The target is a transposase from Erysipelotrichaceae, an enzyme of the kind that moves DNA segments around a genome. Its binding site is mostly helical, with nonpolar patches set among charged side chains.

Target sequence: MGKRKLYKADLIEMNERRKEGATLRELSKAYGVRKEIVKYHLRLMDLHGYAILRESNNRKYPKEIKEQAVKEVLEEKHSIGRTALKYGLPSKSMLSRWIVNYEENDGNLIEKRRGRPRKQIENTAEKGHKKIP

The starting design is a 77-residue minibinder with three helices: SEEDTEEDRRDDRMLLRIYARLMRLKADGNASPAEVRRARMRLRRFLAMDMAFNRQAMREMGVNDPEMEAEIEAYLQ

This is the structural model for those sequences.
Amino acid sequence: MGKRKLYKADLIEMNERRKEGATLRELSKAYGVRKEIVKYHLRLMDLHGYAILRESNNRKYPKEIKEQAVKEVLEEKHSIGRTALKYGLPSKSMLSRWIVNYEENDGNLIEKRRGRPRKQIENTAEKGHKKIP
Amino acid sequence: SEEDTEEDRRDDRMLLRIYARLMRLKADGNASPAEVRRARMRLRRFLAMDMAFNRQAMREMGVNDPEMEAEIEAYLQ
């Protein structure tokens, strides 16, 4: 079974097939992606529309937004998945990482800086989003 | 809103339990620095495993997240 990169067009096709009655299992097999990930992306597109695919590729997450999302999980007890979907994150794991950073910095999200002069997440986020044209 | 899977709910409960223990130890005047470090490492390892699980799926979806890769490397070596 070969590896397959999924692009924005594939995600849109997946969502259209879902609307036409494809099951999560059928989509998982057709695109070679775990069912949980298929489900997350379908919900993301349902909640935010296809515009989120372009926005997620270019979206910057200021520290205040990251803190708010983390507090919704840790203080308000909202689920990680629902919170990630609310904020339009490209994956649930991105929010998990923010939670780890939040604790390590005593409730203060600090960008990983090594020689960077200011708070910018553009290099990492933009590089990750360039794989979704 | 949307229904979470039982697996998602279980992972959320585990995360919150680990986090709450760390917070209690940090607030506890009798907890040693070693106890706090162990609780923090448990939190970091739990989240690193979650990120590693999703790393494969994200790569299959064409998402590249070098920052996530670095964090997994730091805690699951």

All structures and binding effects here are inferred by computation rather than measured. Each variant adds substitutions to the template, meaning the best binder so far, and is compared with it.

## Variant 1

Problem: Consider L16R, replacing a helix 1 leucine that rests on target V73. Does it raise, lower or preserve binding?

Solution: It lowers predicted binding, and the template stays. The binder cannot be placed reliably, so contacts offer no explanation.

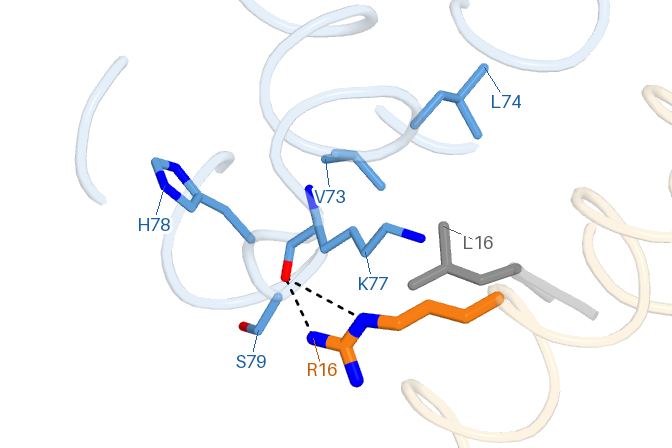
L16R near target V73, L74 and K77, with the old side chain gray, the new one orange and target residues blue. Here and below, any dashes link polar atoms that lie close in one sampled model; a bond that most other predictions lack is treated as absent in the text.

## Variant 2

Problem: Binder M58 lies against target S91, while D50 grazes target S93 and S96, and G62 grazes target L6. Is D50E/M58R/G62E a gain-of-binding variant?

Solution: No, it loses much of its predicted binding and has no dependable pose. New charges in the interface may be costly, but no substitution is isolated.

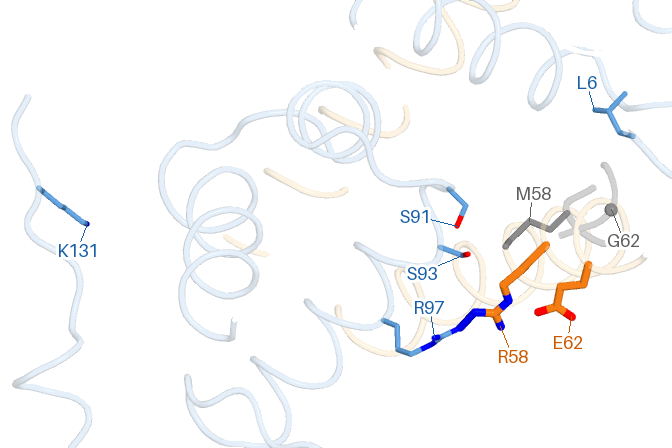
M58R and G62E with target L6, S91 and S93.

## Variant 3

Problem: Binder E7 sits near the like-charged target E36, D8 pairs with target K92, and L47 contacts target S96 and V100. Where does E7P/D8A/L47F stand relative to the template?

Solution: Far behind in predicted binding, with its placement uncertain. A helical proline, a lost salt bridge or an oversized ring could each be responsible.

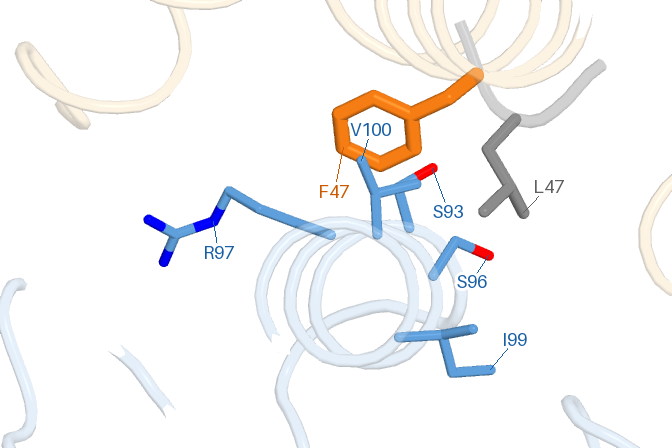
L47F among target S96, I99 and V100.

## Variant 4

Problem: E67L removes a helix 3 negative charge close to target E111. Good idea or bad idea for binding?

Solution: Bad idea; predicted binding drops, and no reliable pose emerges. The glutamate may offer something that outweighs the repulsion, perhaps attraction to nearby target R97.

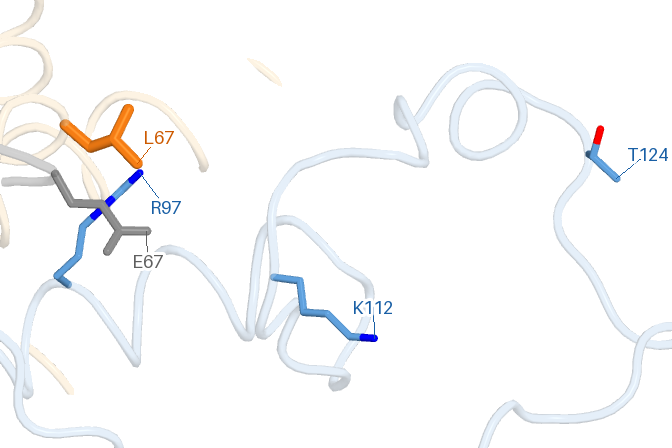
E67L with target R97 and K112.

## Variant 5

Problem: Binder R44, in helix 2, hydrogen bonds to the backbone of target V100 and forms a salt bridge with target E104. Is binding stronger or weaker with R44V?

Solution: Much weaker, by prediction, and the pose is unresolved. Valine is short and uncharged, so it probably forfeits both polar links.

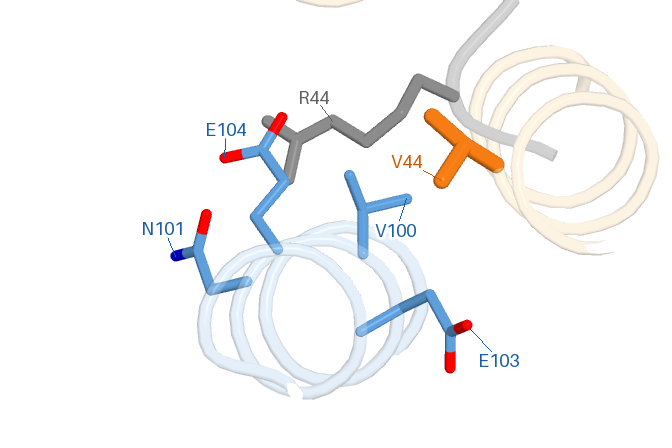
R44V beside target V100, E103 and E104.

## Variant 6

Problem: Consider S1D/K26S/E67Y. Binder S1 has no lasting partner, K26 pairs with target E103 and D106, and E67 lies near target E111. Is binding raised, lowered or preserved?

Solution: Predicted binding falls sharply, with no trustworthy pose. Losing K26's salt bridges or the glutamate at 67 may contribute, but the effects cannot be separated.

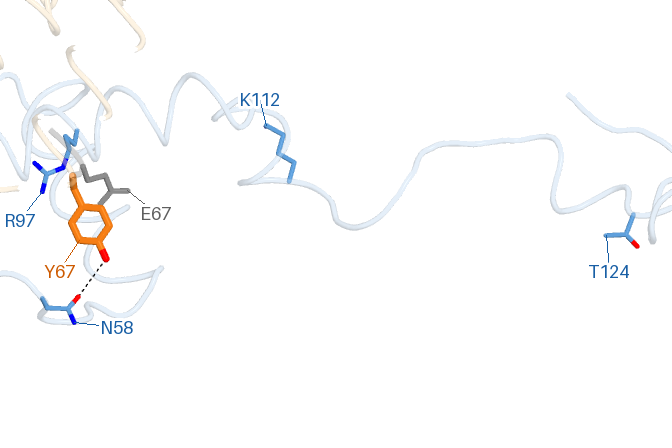
E67Y near target R97 and K112.

## Variant 7

Problem: F53I replaces a helix 2 ring that leans on target R34. Should it count as a gain of binding?

Solution: No, it is predicted to be neutral and is not kept. Isoleucine only brushes target R34 and I37, while binder D4 gains a salt bridge to target K39. The ring seems dispensable.

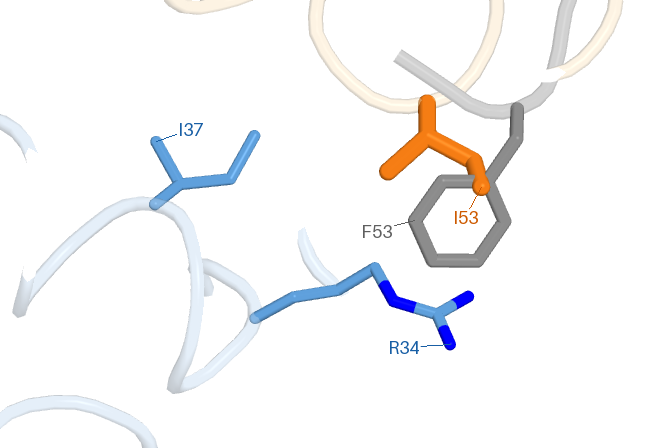
F53I with target R34 and I37.

## Variant 8

Problem: Binder D4, in the opening loop, hydrogen bonds to target S79 and touches target R82. Where does D4H stand against the template?

Solution: About level in predicted binding, so the template stays. Histidine meets target R43 in a shifted pose. New salt bridges from binder D11 and R40 may offset packing lost by D12 and Y19.

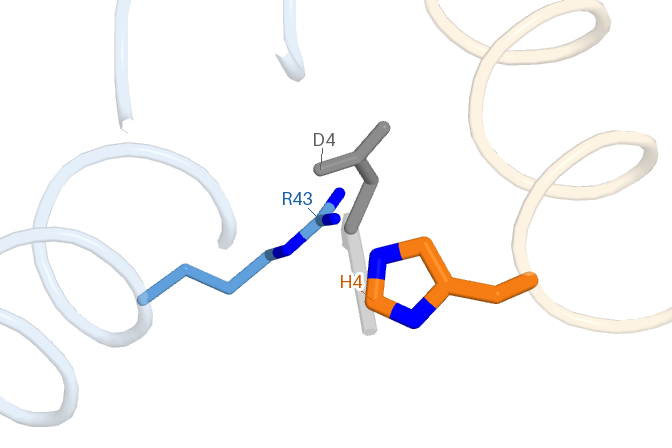
D4H near target R43, with the old binder laid onto the new pose.

## Variant 9

Problem: Binder D12 hydrogen bonds to the backbone of target I80, F53 rests on target R34, and E71 contacts target R97 and K112. Is D12N/F53R/E71L a good idea or a bad one?

Solution: A good one; predicted affinity rises greatly, and this becomes the template. The pose shifts, with N12 bonding to the backbone of target K77 and touching target S79. R53 only grazes target R34, and L71 lies against target R97 and V100. An amide that can donate a hydrogen bond and a leucine that covers nonpolar surface may both help, though neither is tested alone.

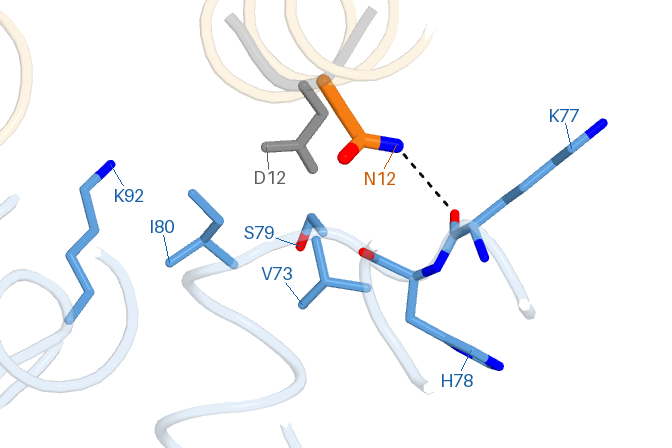
D12N with target K77, S79 and I80.

## Variant 10

Problem: Binder M61 nestles against target L6, V33, I37 and H41, L71 covers target R97 and V100, and Y75 hydrogen bonds to target E104. Does M61Y/L71A/Y75L bind more strongly or more weakly?

Solution: Far more weakly, in the prediction. The binder moves: Y61 meets target L11, L53 and P90, A71 hardly reaches target R97, and L75 touches target V100. Reduced packing at 71 and the missing hydroxyl at 75 are plausible contributors.

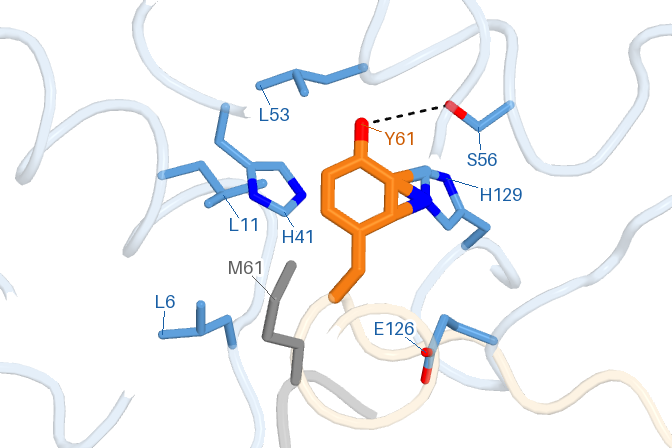
M61Y among target L6, L11, H41 and L53.

## Variant 11

Problem: Consider L16R on the present template, where the leucine contacts target L74 and K77. Does it raise, lower or preserve binding?

Solution: It raises predicted binding and is carried forward. Arginine hydrogen bonds to the backbone of target V73 and lies along K77. As the pose shifts, binder E7 and D8 gain salt bridges to target K39 and R43. The same substitution hurts the starting design, so its value probably depends on how the surrounding interface positions it.

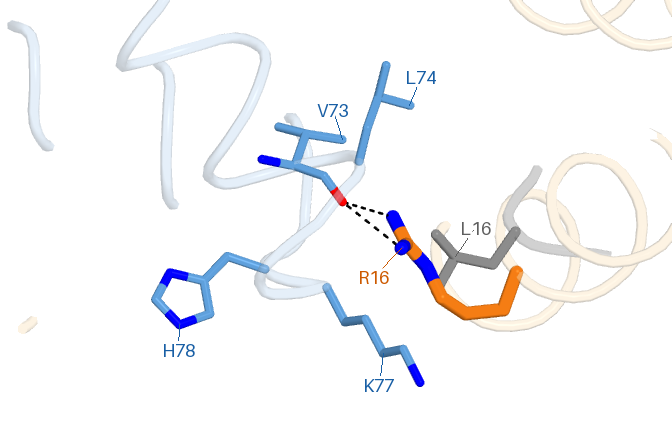
L16R beside target V73, L74 and K77.

## Variant 12

Problem: Binder E60, late in helix 2, touches target L6. Should E60I be considered a gain-of-binding variant?

Solution: Yes, it gains predicted binding and becomes the template. Isoleucine fits against target L6, L11, V33 and H41, a largely nonpolar patch that likely suits it better than a carboxylate. Binder M51 and N54 also gain backbone hydrogen bonds.

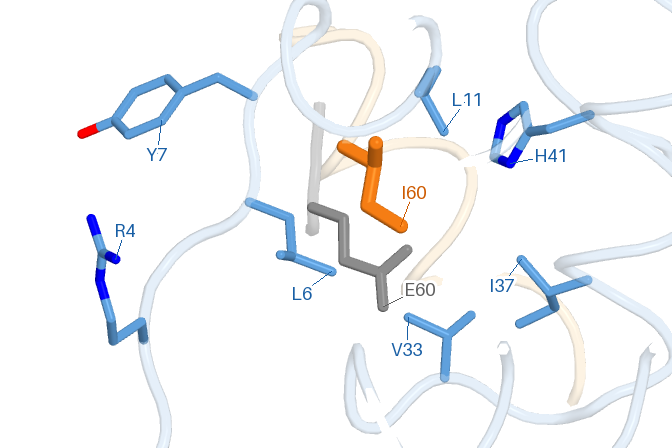
E60I among target L6, L11, V33 and H41.

## Variant 13

Problem: Binder D8 pairs with target R43, R55 skims target S93, and I60 occupies the patch around target L11. Where does D8E/R55E/I60Y stand relative to the template?

Solution: Far behind in computed binding. The pose changes, and although E8 keeps the salt bridge, E55 merely brushes target I37 and Y60 has no stable partner. Tyrosine may be too bulky for the patch, but the other substitutions could share the blame.

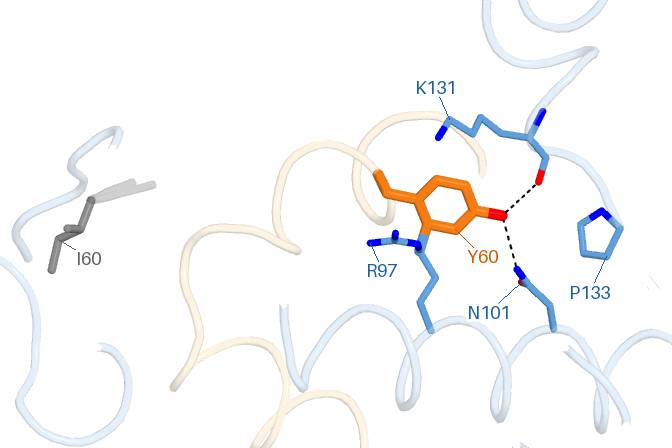
I60Y with target R97 and N101, the old binder overlaid on the new pose.

## Variant 14

Problem: Binder loop residue E3 makes a backbone hydrogen bond to target R43. Is E3R good or bad for binding?

Solution: Neither, really. Predicted binding holds steady, and the template is unchanged. The backbone bond survives the charge reversal, suggesting that this side chain matters little.

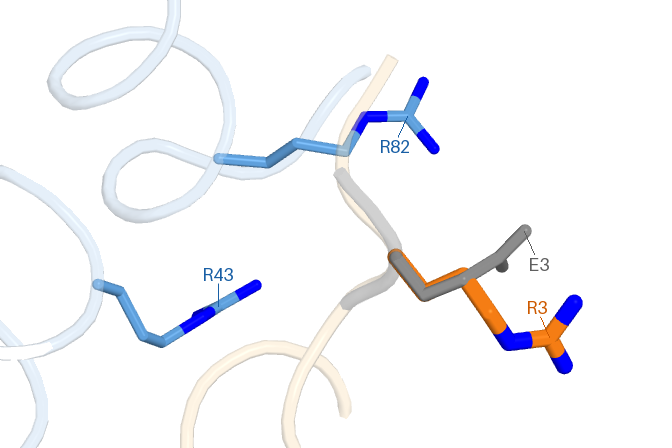
E3R near target R43 and R82.

## Variant 15

Problem: Binder R16 and Q56 hydrogen bond to the backbones of target V73 and G32, respectively, and I60 covers the patch around target L11. Is R16Q/Q56E/I60L stronger or weaker?

Solution: Neither; predicted binding is about equal, and the template stays. Q16 keeps the backbone bond, so hydrogen bonding may matter more there than charge. E56 loses its bond and L60 retains only target V33, perhaps offset by binder M68 meeting target S93.

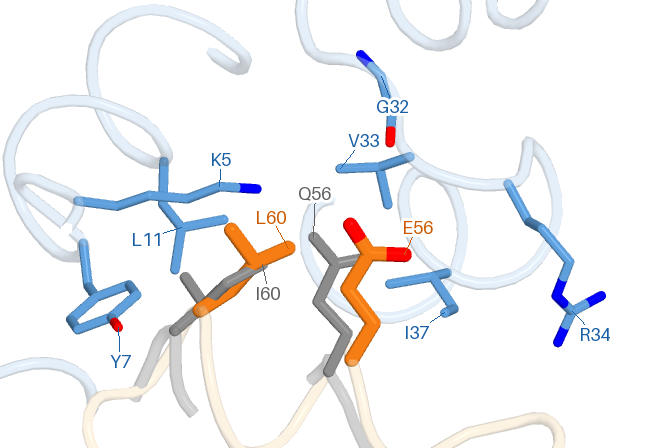
I60L and Q56E with target L11, G32 and V33.

## Variant 16

Problem: Consider R53P. The arginine lies against target R34 and makes a backbone hydrogen bond to it, despite their like charges. Is binding raised, lowered or preserved?

Solution: Predicted binding is greatly lowered. Proline scarcely contacts target R34, the pose shifts, and binder R44 loses its salt bridge to target E103. Since phenylalanine, isoleucine and arginine all seem acceptable here, proline probably distorts helix 2.

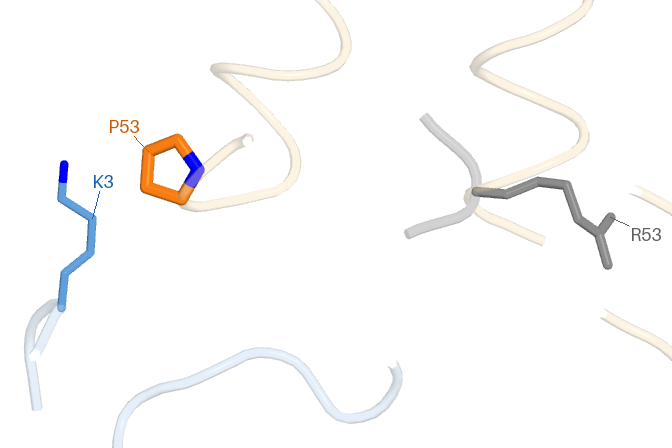
R53P near target K3, with the old binder superimposed on the new pose.

## Variant 17

Problem: Binder S1 makes no persistent contact with the target. Is S1V a gain-of-binding variant?

Solution: No, the predicted effect is neutral, and it is not kept. Valine finds no partner either, likely because this end of the chain lies outside the interface.

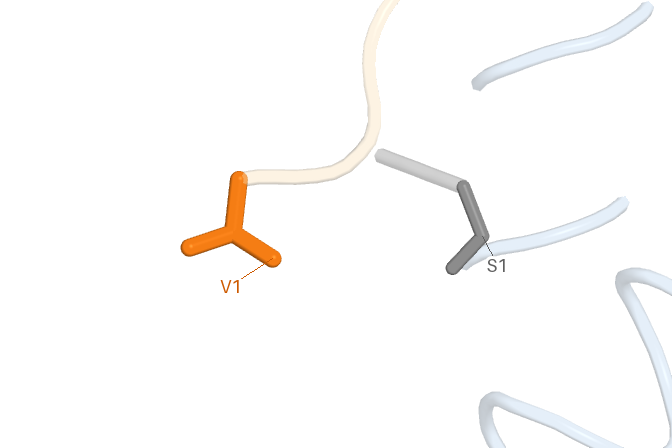
S1V with the old binder laid onto the new pose and no target residue close enough to draw.

## Variant 18

Problem: Binder M51, in helix 2, spans target S93, S96, R97 and V100. Where does M51H stand against the template?

Solution: Far behind in predicted binding. Histidine hydrogen bonds to target S93 but loses the other three partners, and binder D50, N54 and I60 each lose a contact. A rigid, polar ring probably cannot follow this surface as flexible methionine does.

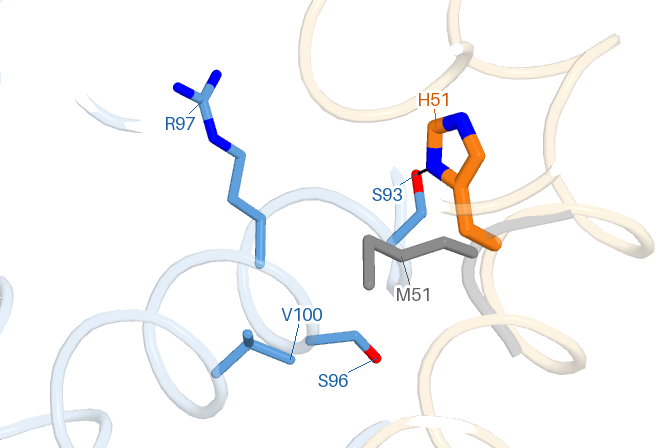
M51H with target S93, S96, R97 and V100.

## What the target wants

The best design overall is variant 12, which carries D12N/L16R/F53R/E60I/E71L. It is predicted to bind far better than the start, with a confidently modelled interface.

Its sequence: SEEDTEEDRRDNRMLRRIYARLMRLKADGNASPAEVRRARMRLRRFLAMDMARNRQAMRIMGVNDPEMEALIEAYLQ

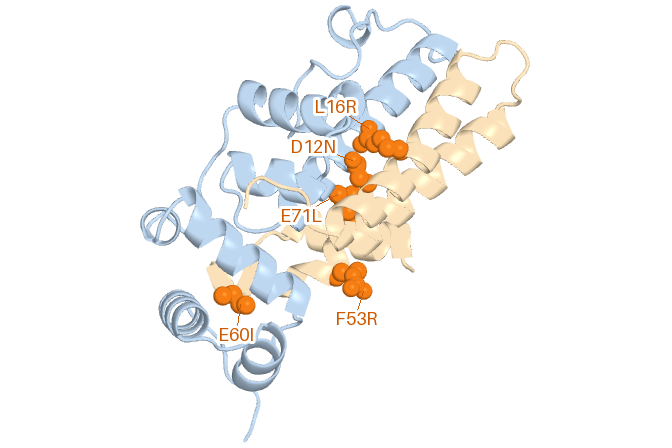
The whole final complex, with the target pale blue, the binder pale orange and side chains that differ from the start as orange spheres.

The predictions favor two areas of nonpolar packing. Binder L47, M51 and L71 cover the target helix around S96, R97 and V100, with methionine much preferred to histidine at 51. Binder position 60 favors an aliphatic side chain such as isoleucine, facing target L6, L11, V33 and H41, while binder M58 and M61 extend the packing to target P90.

Around these areas, the predictions favor polar links. Binder R44 supplies a long, positive side chain beside target E103 and E104, and acidic binder D65 and E67 pair with target R97. In the final pose, binder positions 12 and 16 suit hydrogen bond donors that reach the backbone of target K77 and V73. Binder positions 1 and 3 appear tolerant, as does 53 apart from proline.

The modelled results argue against putting proline in the interface helices, trading R44 or E67 for a nonpolar residue, or placing a polar ring at 51. Large aromatic side chains at binder positions 47, 60 and 61 also look unfavorable, though that evidence comes only from combined substitutions.